Engineer: The target is the ribosomal silencing factor RsfS from Actinomycetota: MNARGARALDAREHALLAAEAASDKKAVDLIAMNVADQLVVTDYFVIATGTSDRHVATIAEAVERRMRDAGVHCIGREGEREARWILLDFGDVVMHVFQPAEREFYRLDKLWNDAERLALPEEIASPETAGAGAGAPDGE

The starting binder is a nanobody, numbered sequentially along its chain: EVQLVESGGGLVQTGDSLRLSCAASGSIPNLWYMAWFRQAPGKQRELVARVYPSGSTYYADFAKVRFTISRDTAKQTVYLQMSSLRPEDTAVYYCAVVTLSQSYWGQGTQVTVSS

Backbone model:
């Protein structure tokens, strides 16, 4: 028998893990939001942008693999066929990976403008192409 | 605003079947899924099943064999078909409609399974 139910701190750690996995694949505009009070059914949304359908799919696959390696299984998936917006439901965390047009159209971060943002370490929130991790403007 | 109307609960015997229904009224922009949850006396509310707009489903382990979730998109209605009911299925069953910005909950319908 594996450990019983996660503590509230486990949900935060799972959100950070999902964000890190997305960042490792060069996801853009990463944010994480505490949605627990209003949605009740989940604790965090993690939102990322990929620049193409292949990039979106790559990000989503990496997130699912990293979460699975940590014992967090995906219980719902939507949008994988076209990869314009992939949703991965991990129970206490939901990963959203958008292409830019879909990110702007749905405006999840604006919809949740009043939600508490989970502070992401800078190296995760703004992944860099340089190995040194120096901050650079995105869009090179 | 979304309003949910649940029906189909009641008192039944071990081995019986019941079908729960939940009709949602109003526009549901950005629907993520519809679901059934249950809460037995003295226990925490637990997921029974979810159904996504694609038609994909997810079931809790206790529900996988005996329960089926489905929906009628035209009526904005979600169903839970429960078969081979046992006393341990006794609970208040709650319908949920979850969008990307808010969850809506029914008031619950009681299911009681006697020996």
């Amino acid at each position: 028998m594996n450990a019983r139910g996660a503590r509230a701190l486990d949900a935060r750690e799972h959100a950070l893990l999902a964000a890190e996995a997305a960042s490792d694949k060069k996801a853009v505009d990463l944010i994480a939001m505490n949605v627990a009070d209003q949605l009740v059914v989940t604790d965090y949304f993690v939102i990322a942008t990929g620049t193409s359908d292949r990039h979106v799919a790559t990000i989503a696959e990496a997130v699912e693999r990293r979460m699975r390696d940590a014992g967090v299984h995906c219980i719902g998936r939507e949008g994988e066929r076209e990869a314009r917006w992939i949703l991965l439901d991990f129970g206490d965390v939901v990963m959203h990976v958008f292409q830019p047009a879909e990110r702007e159209f749905y405006r999840l971060d604006k919809l949740w403008n009043d939600a508490e943002r989970l502070a992401l370490p800078e190296e995760i929130a703004s992944p860099e192409t340089a190995g040194a991790g120096a901050g650079a403007p995105d869009g090179e | 605003e979304v309003q949910l109307v649940e029906s189909g609960g009641g008192l039944v015997q071990t081995g019986d079947s019941l079908r729960l229904s939940c009709a949602a009224s109003g526009s549901i922009p950005n629907l993520w899924y519809m679901a059934w949850f249950r809460q037995a006396p003295g226990k925490q509310r637990e997921l029974v099943a979810r159904v996504y707009p694609s038609g994909s489903t997810y079931y809790a382990d206790f529900a996988k064999v005996r329960f089926t979730i489905s929906r009628d998109t035209a009526k904005q209605t979600v169903y839970l078909q429960m078969s081979s009911l046992r006393p341990e299925d006794t609970a208040v069953y709650y319908c949920a409609v979850v969008t990307l910005s808010q969850s809506y909950w029914g008031q619950g319908t009681q299911v009681t399974v006697s020996s």

Where do they meet?

Analyst: The site spans the target's strands, including Phe45, Trp85 and the acidic Glu78 and Asp89, a loop bearing Val41, and helical residues such as Leu39, Leu108 and Trp112. The nanobody uses all three CDR loops and some framework. Every structure and outcome here is computed, not measured.

Engineer: Would the binder bind better or worse after W32M+Y52D?

Analyst: Far worse, the prediction says. In CDR1, Trp32 lies against the target's Thr42, Phe45, Leu87, Asp89 and Val94. In CDR2, Tyr52 rests on the target's Gly76 and Glu78 and hydrogen-bonds to Asp89. The variant has no reliable placement. An aspartate near two target acids may be repelled, though neither swap is isolated.

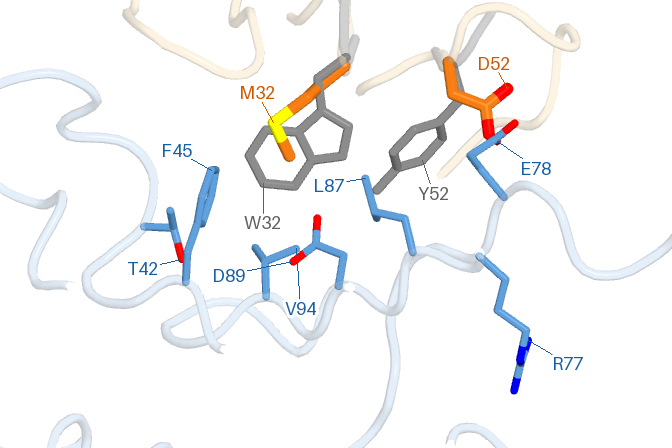
W32M+Y52D laid onto the earlier pose near the target's Phe45, Glu78 and Asp89, with old side chains gray, new ones orange and target residues blue. Only one of the repeated predictions is pictured each time, with dashes for its possible hydrogen bonds; the text counts only contacts that most of the models share.

Engineer: True or false: Y52K+Y58W would outperform the incumbent, still the starting design.

Analyst: False, it is predicted to underperform badly, with no dependable pose. Lysine might seem suited to the acids, but it removes Tyr52's ring and hydroxyl. Tryptophan adds bulk where CDR2's Tyr58 meets the target's Ile75. Either could be responsible.

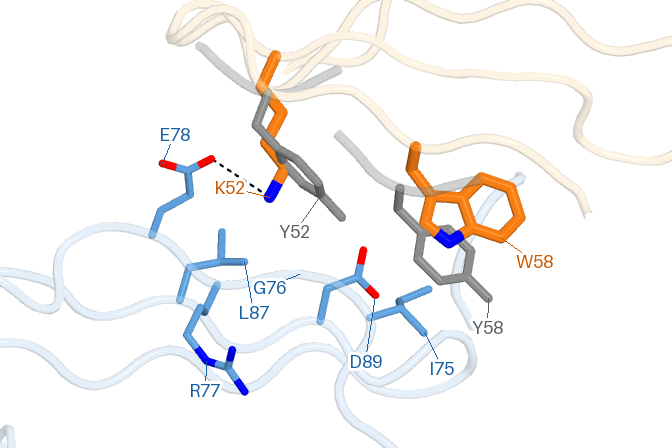
Y52K+Y58W beside the target's Ile75, Gly76, Glu78 and Asp89.

Engineer: Is the S54F+S101L version a better binder than the incumbent?

Analyst: No, it is expected to be much poorer, and its position is uncertain. Phenylalanine cannot make the side-chain hydrogen bond that CDR2's Ser54 can offer the target's Glu78. In CDR3, Ser101 only grazes the target's Leu39, Leu111 and Trp112, and leucine may not fit there.

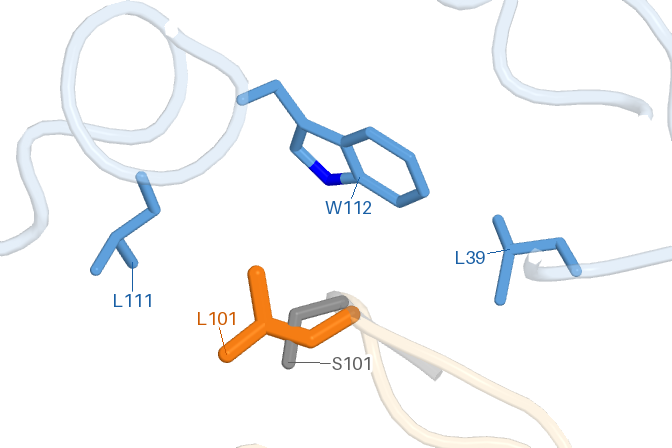
S101L near the target's Leu39, Leu111 and Trp112.

Engineer: Better or worse after Y58G+S103F?

Analyst: Much worse in the model, with no settled pose. Glycine removes the ring covering the target's Ile75. Phenylalanine replaces CDR3's Ser103, which sits against the target's Leu39 and hydrogen-bonds to its backbone. Both losses could matter.

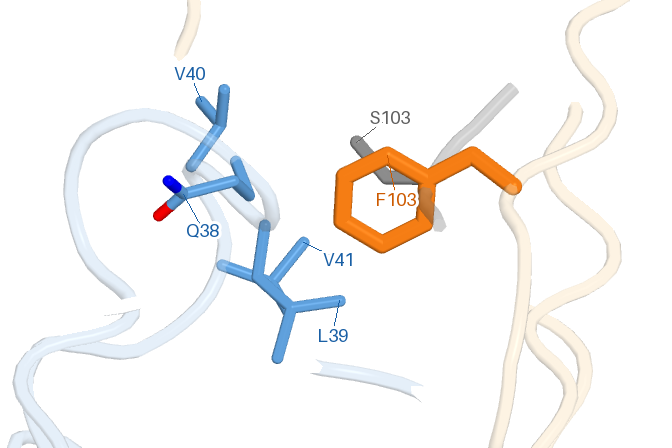
S103F beside the target's Gln38, Leu39, Val40 and Val41.

Engineer: True or false: W32L would outperform the incumbent.

Analyst: True, by a large predicted margin, so it becomes the incumbent. Leucine keeps only the target's Phe45 from tryptophan's broad footprint, and the binder's Tyr33 eases off the target's Val41. However, Tyr52 now packs against the target's Asp89, and Ser54 adds a backbone hydrogen bond to Glu78. A smaller hydrophobic side chain may let CDR2 seat more closely.

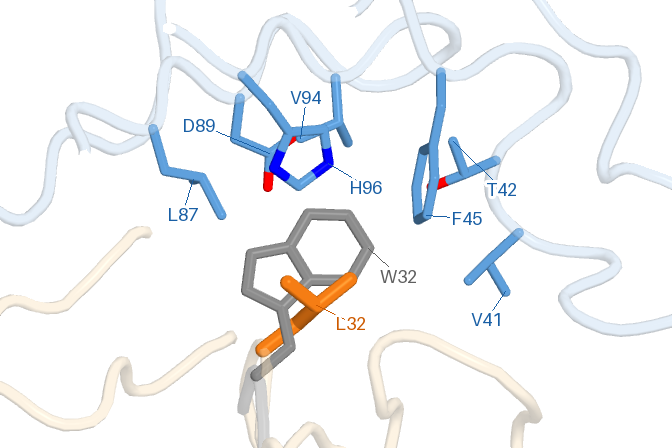
W32L among the target's Thr42, Phe45, Leu87, Asp89 and Val94.

Engineer: Is the L32D version a better binder?

Analyst: No, it is predicted to be far poorer, with no credible placement. Leu32 rests on the target's Phe45. Aspartate is roughly similar in size but charged, and burying it against that nonpolar surface is probably costly.

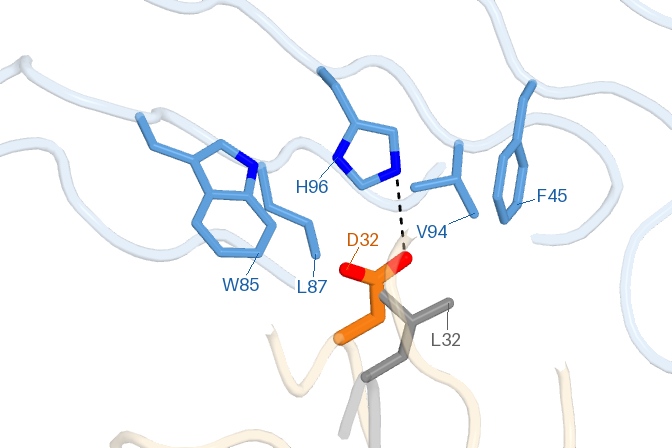
L32D near the target's Phe45, Trp85, Leu87 and Val94.

Engineer: Would binding be better or worse after Y52H+V98L?

Analyst: Far worse, as computed, and the pose is unresolved. Histidine is shorter than Tyr52 and may miss the hydrogen bond to the target's Asp89. Leucine also changes the shape of CDR3's Val98, which touches the target's Val41. The effects cannot be separated.

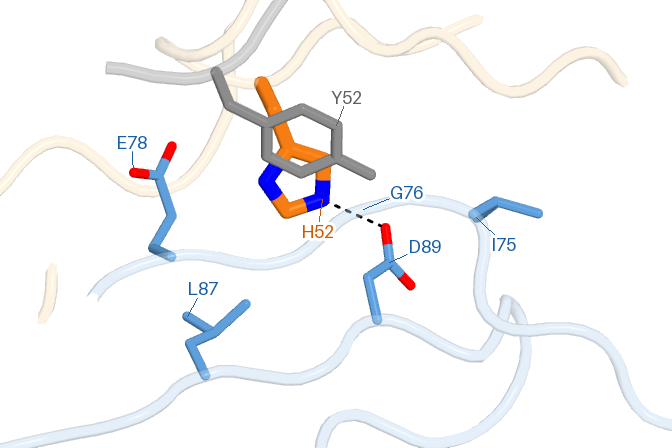
Y52H beside the target's Gly76, Glu78 and Asp89.

Engineer: True or false: R50K+S101G would outperform the incumbent.

Analyst: True, it is predicted to, and both swaps carry forward. In CDR2, lysine preserves arginine's salt bridge to the target's Asp89. Glycine gives up Ser101's packing against the target's Leu111, and Val98 loses contact with the target's Val41. These contacts don't explain the gain. Glycine may relax the loop, but neither swap is tested alone.

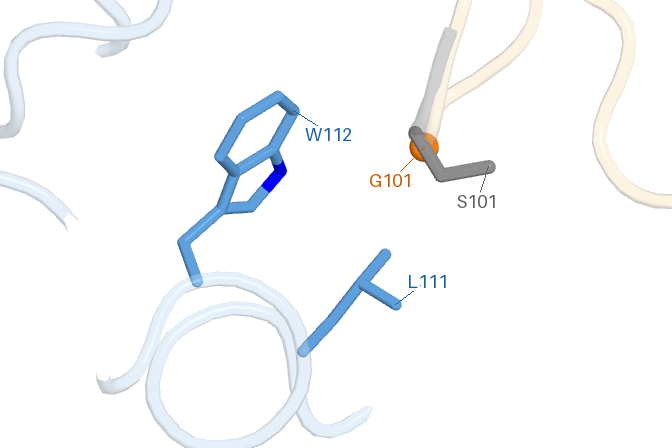
S101G near the target's Leu111 and Trp112.

Engineer: Is Y33W+L100V a better binder than that new incumbent?

Analyst: Yes, the model favors it, and it takes over. In CDR1, Tyr33 hardly reaches the target, whereas tryptophan lies against the target's Asp89 and Val94. In CDR3, Val100 keeps leucine's contacts with the target's Trp85 and Leu108 and the backbone hydrogen bond to Trp112, trading Tyr106 for Leu111. The binder's Val98 also regains Val41. A broader ring and a compact hydrophobic anchor may both help.

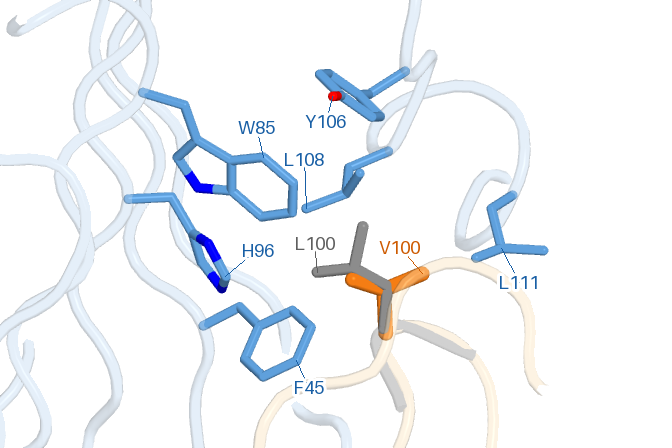
L100V among the target's Trp85, Tyr106, Leu108 and Leu111.

Engineer: Better or worse after S103D?

Analyst: Worse, according to the prediction. Aspartate still touches the target's Leu39, but its hydrogen bond goes to the backbone of Val40 instead of Leu39. Added contacts from the binder's Leu32, Trp33 and Trp105 don't compensate. Serine's small, neutral hydroxyl seems a better match.

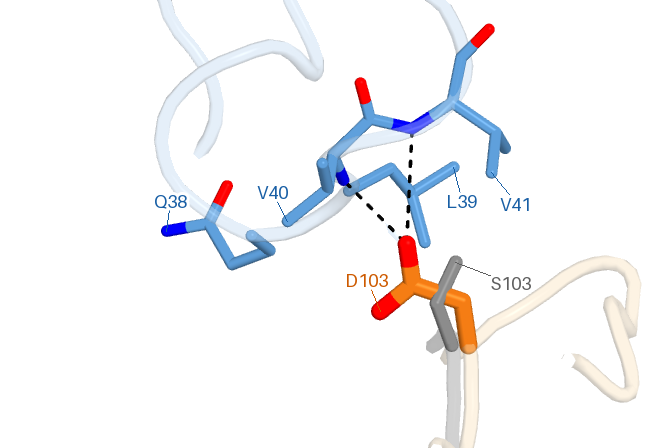
S103D beside the target's Gln38, Leu39, Val40 and Val41.

Engineer: True or false: V100E would outperform the incumbent.

Analyst: False, it is expected to fall far behind. Glutamate retains the target's Trp85 and Leu108 and the backbone bond to Trp112, exchanging Leu111 for Tyr106. Those are the same partners leucine has at this position, so the likely problem is a charge in a hydrophobic pocket.

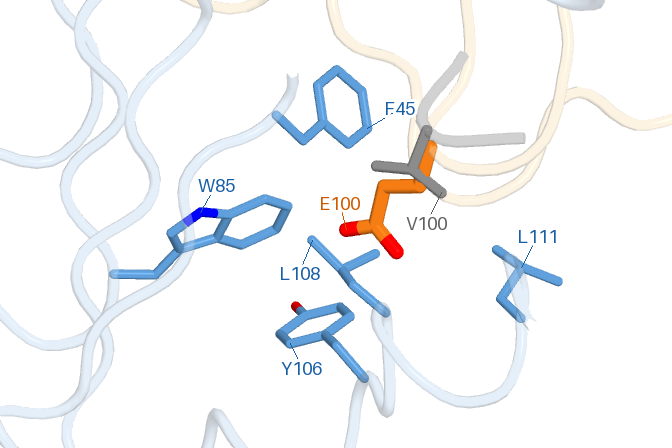
V100E among the target's Trp85, Tyr106, Leu108 and Leu111.

Engineer: Is the T99Y+S103F version a better binder?

Analyst: No, it is modelled as much poorer, without a trustworthy pose. CDR3's Thr99 only brushes the target's Leu39, while Ser103 hydrogen-bonds to its backbone. Two rings may crowd that spot, and phenylalanine cannot replace the hydroxyl. S103F appears in an earlier poor step too, but never alone.

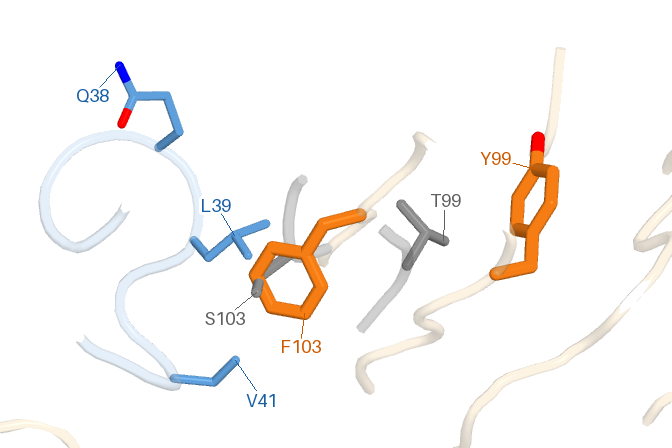
T99Y+S103F near the target's Gln38, Leu39 and Val41.

Engineer: Better or worse after V98I?

Analyst: Neither, predicted binding is similar, so the incumbent stays. Isoleucine meets the target's Val41 just as valine does, and the binder's Ser103 adds a hydrogen bond to the backbone of the target's Gln38. The extra carbon appears tolerated, with no clear benefit.

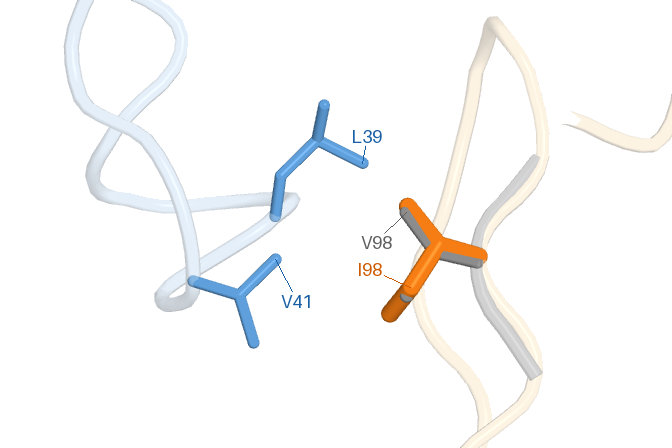
V98I beside the target's Leu39 and Val41.

Engineer: True or false: K50R+Q102G would outperform the incumbent.

Analyst: False, it is predicted to underperform. Arginine retains the salt bridge to the target's Asp89, and CDR3 position 102 only skims the target's Gln38 and Leu39 either way. The binder's Val100 does lose the target's Leu111. The result fits a preference for lysine, but a second glycine beside Gly101 could instead make the loop too loose.

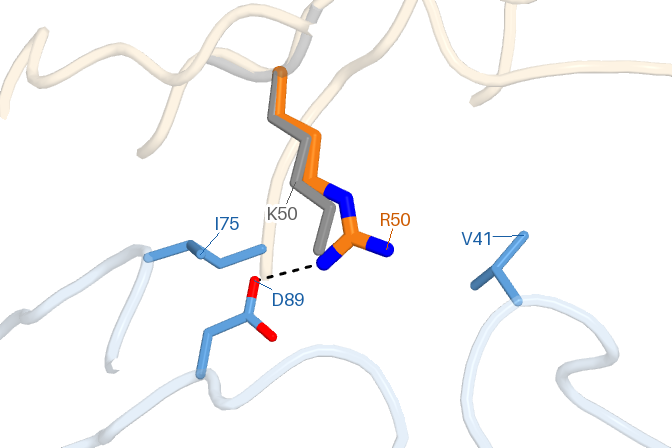
K50R near the target's Val41, Ile75 and Asp89.

Engineer: Is V100F+S103Q a better binder than the incumbent?

Analyst: No, it is computed to be far poorer. Phe100 reaches the target's His96, Phe98 and Tyr106 but loses Leu111. Gln103 bonds to the backbone of the target's Gln38 and Val40 instead of Leu39. Elsewhere, despite some new contacts, the binder's Leu32, Trp33 and Trp105 lose the target's Phe45, Asp89 and Val41, respectively. The larger side chains may together push the binder out of register.

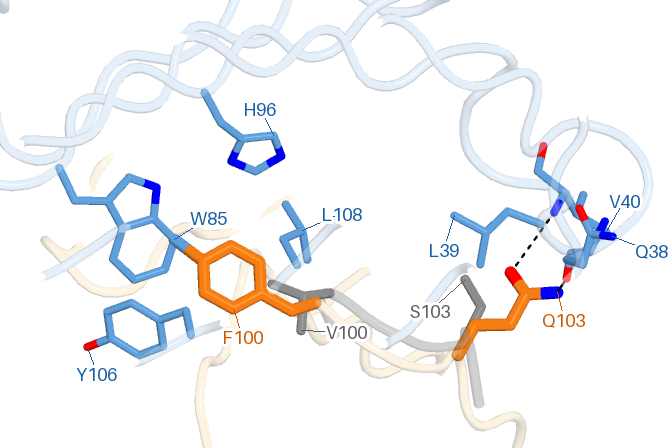
V100F+S103Q among the target's Gln38, Leu39, Val40, Trp85, His96 and Tyr106.

Engineer: Better or worse after S103Y?

Analyst: Worse in the prediction. Tyrosine spreads across the target's Gln38, Leu39 and Trp112 but forfeits the backbone hydrogen bond to Leu39. The binder's Trp33, Val98 and Val100 also lose contacts, though some others form. As with aspartate, new contacts apparently cannot make up for serine's fit.

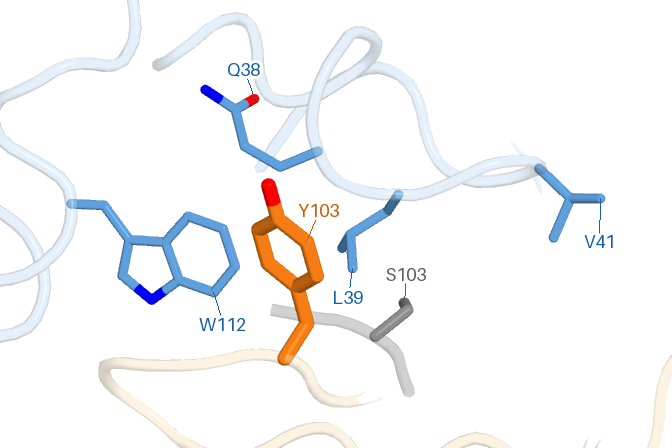
S103Y beside the target's Gln38, Leu39, Val41 and Trp112.

Engineer: Which design is best overall?

Analyst: The one carrying W32L+Y33W+R50K+L100V+S101G, predicted to bind far better than the start, with a confidently modelled interface: EVQLVESGGGLVQTGDSLRLSCAASGSIPNLLWMAWFRQAPGKQRELVAKVYPSGSTYYADFAKVRFTISRDTAKQTVYLQMSSLRPEDTAVYYCAVVTVGQSYWGQGTQVTVSS

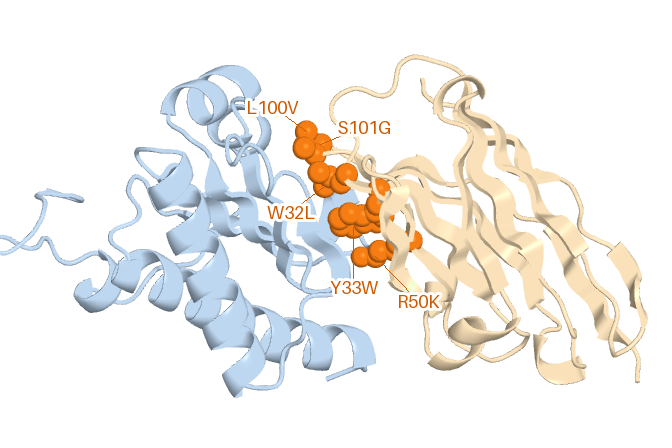
The whole final complex, with the target pale blue, the binder pale orange and side chains that differ from the start as orange spheres.

Engineer: What does this target want from a binder?

Analyst: The predictions favor moderately sized hydrophobic side chains on its nonpolar surface. In the final model, the binder's Leu32 covers the target's Phe45, Trp85 and Leu87, and Val100 sits among Trp85, Leu108 and Leu111 while its backbone bonds to Trp112. Position 98 accepts valine or isoleucine against the target's Val41, which framework residues Phe37 and Trp105 also contact.

On the acidic side, the favored design has Lys50 paired with the target's Asp89, Tyr52 hydrogen-bonded to it and Trp33 packed against it. The binder's Ser54 and Ser56 bond to the target's Glu78, and Tyr58 covers Ile75. Serine is favored at 103 for its bond to the target's Leu39 backbone. The support for Trp33, Lys50, Val100 over leucine, Gly101 and keeping Tyr52, Ser54 and Tyr58 comes only from paired swaps.

The predictions argue against acids at binder positions 32 and 100, against larger or charged replacements for Ser103, and against adding bulk merely to gain contacts.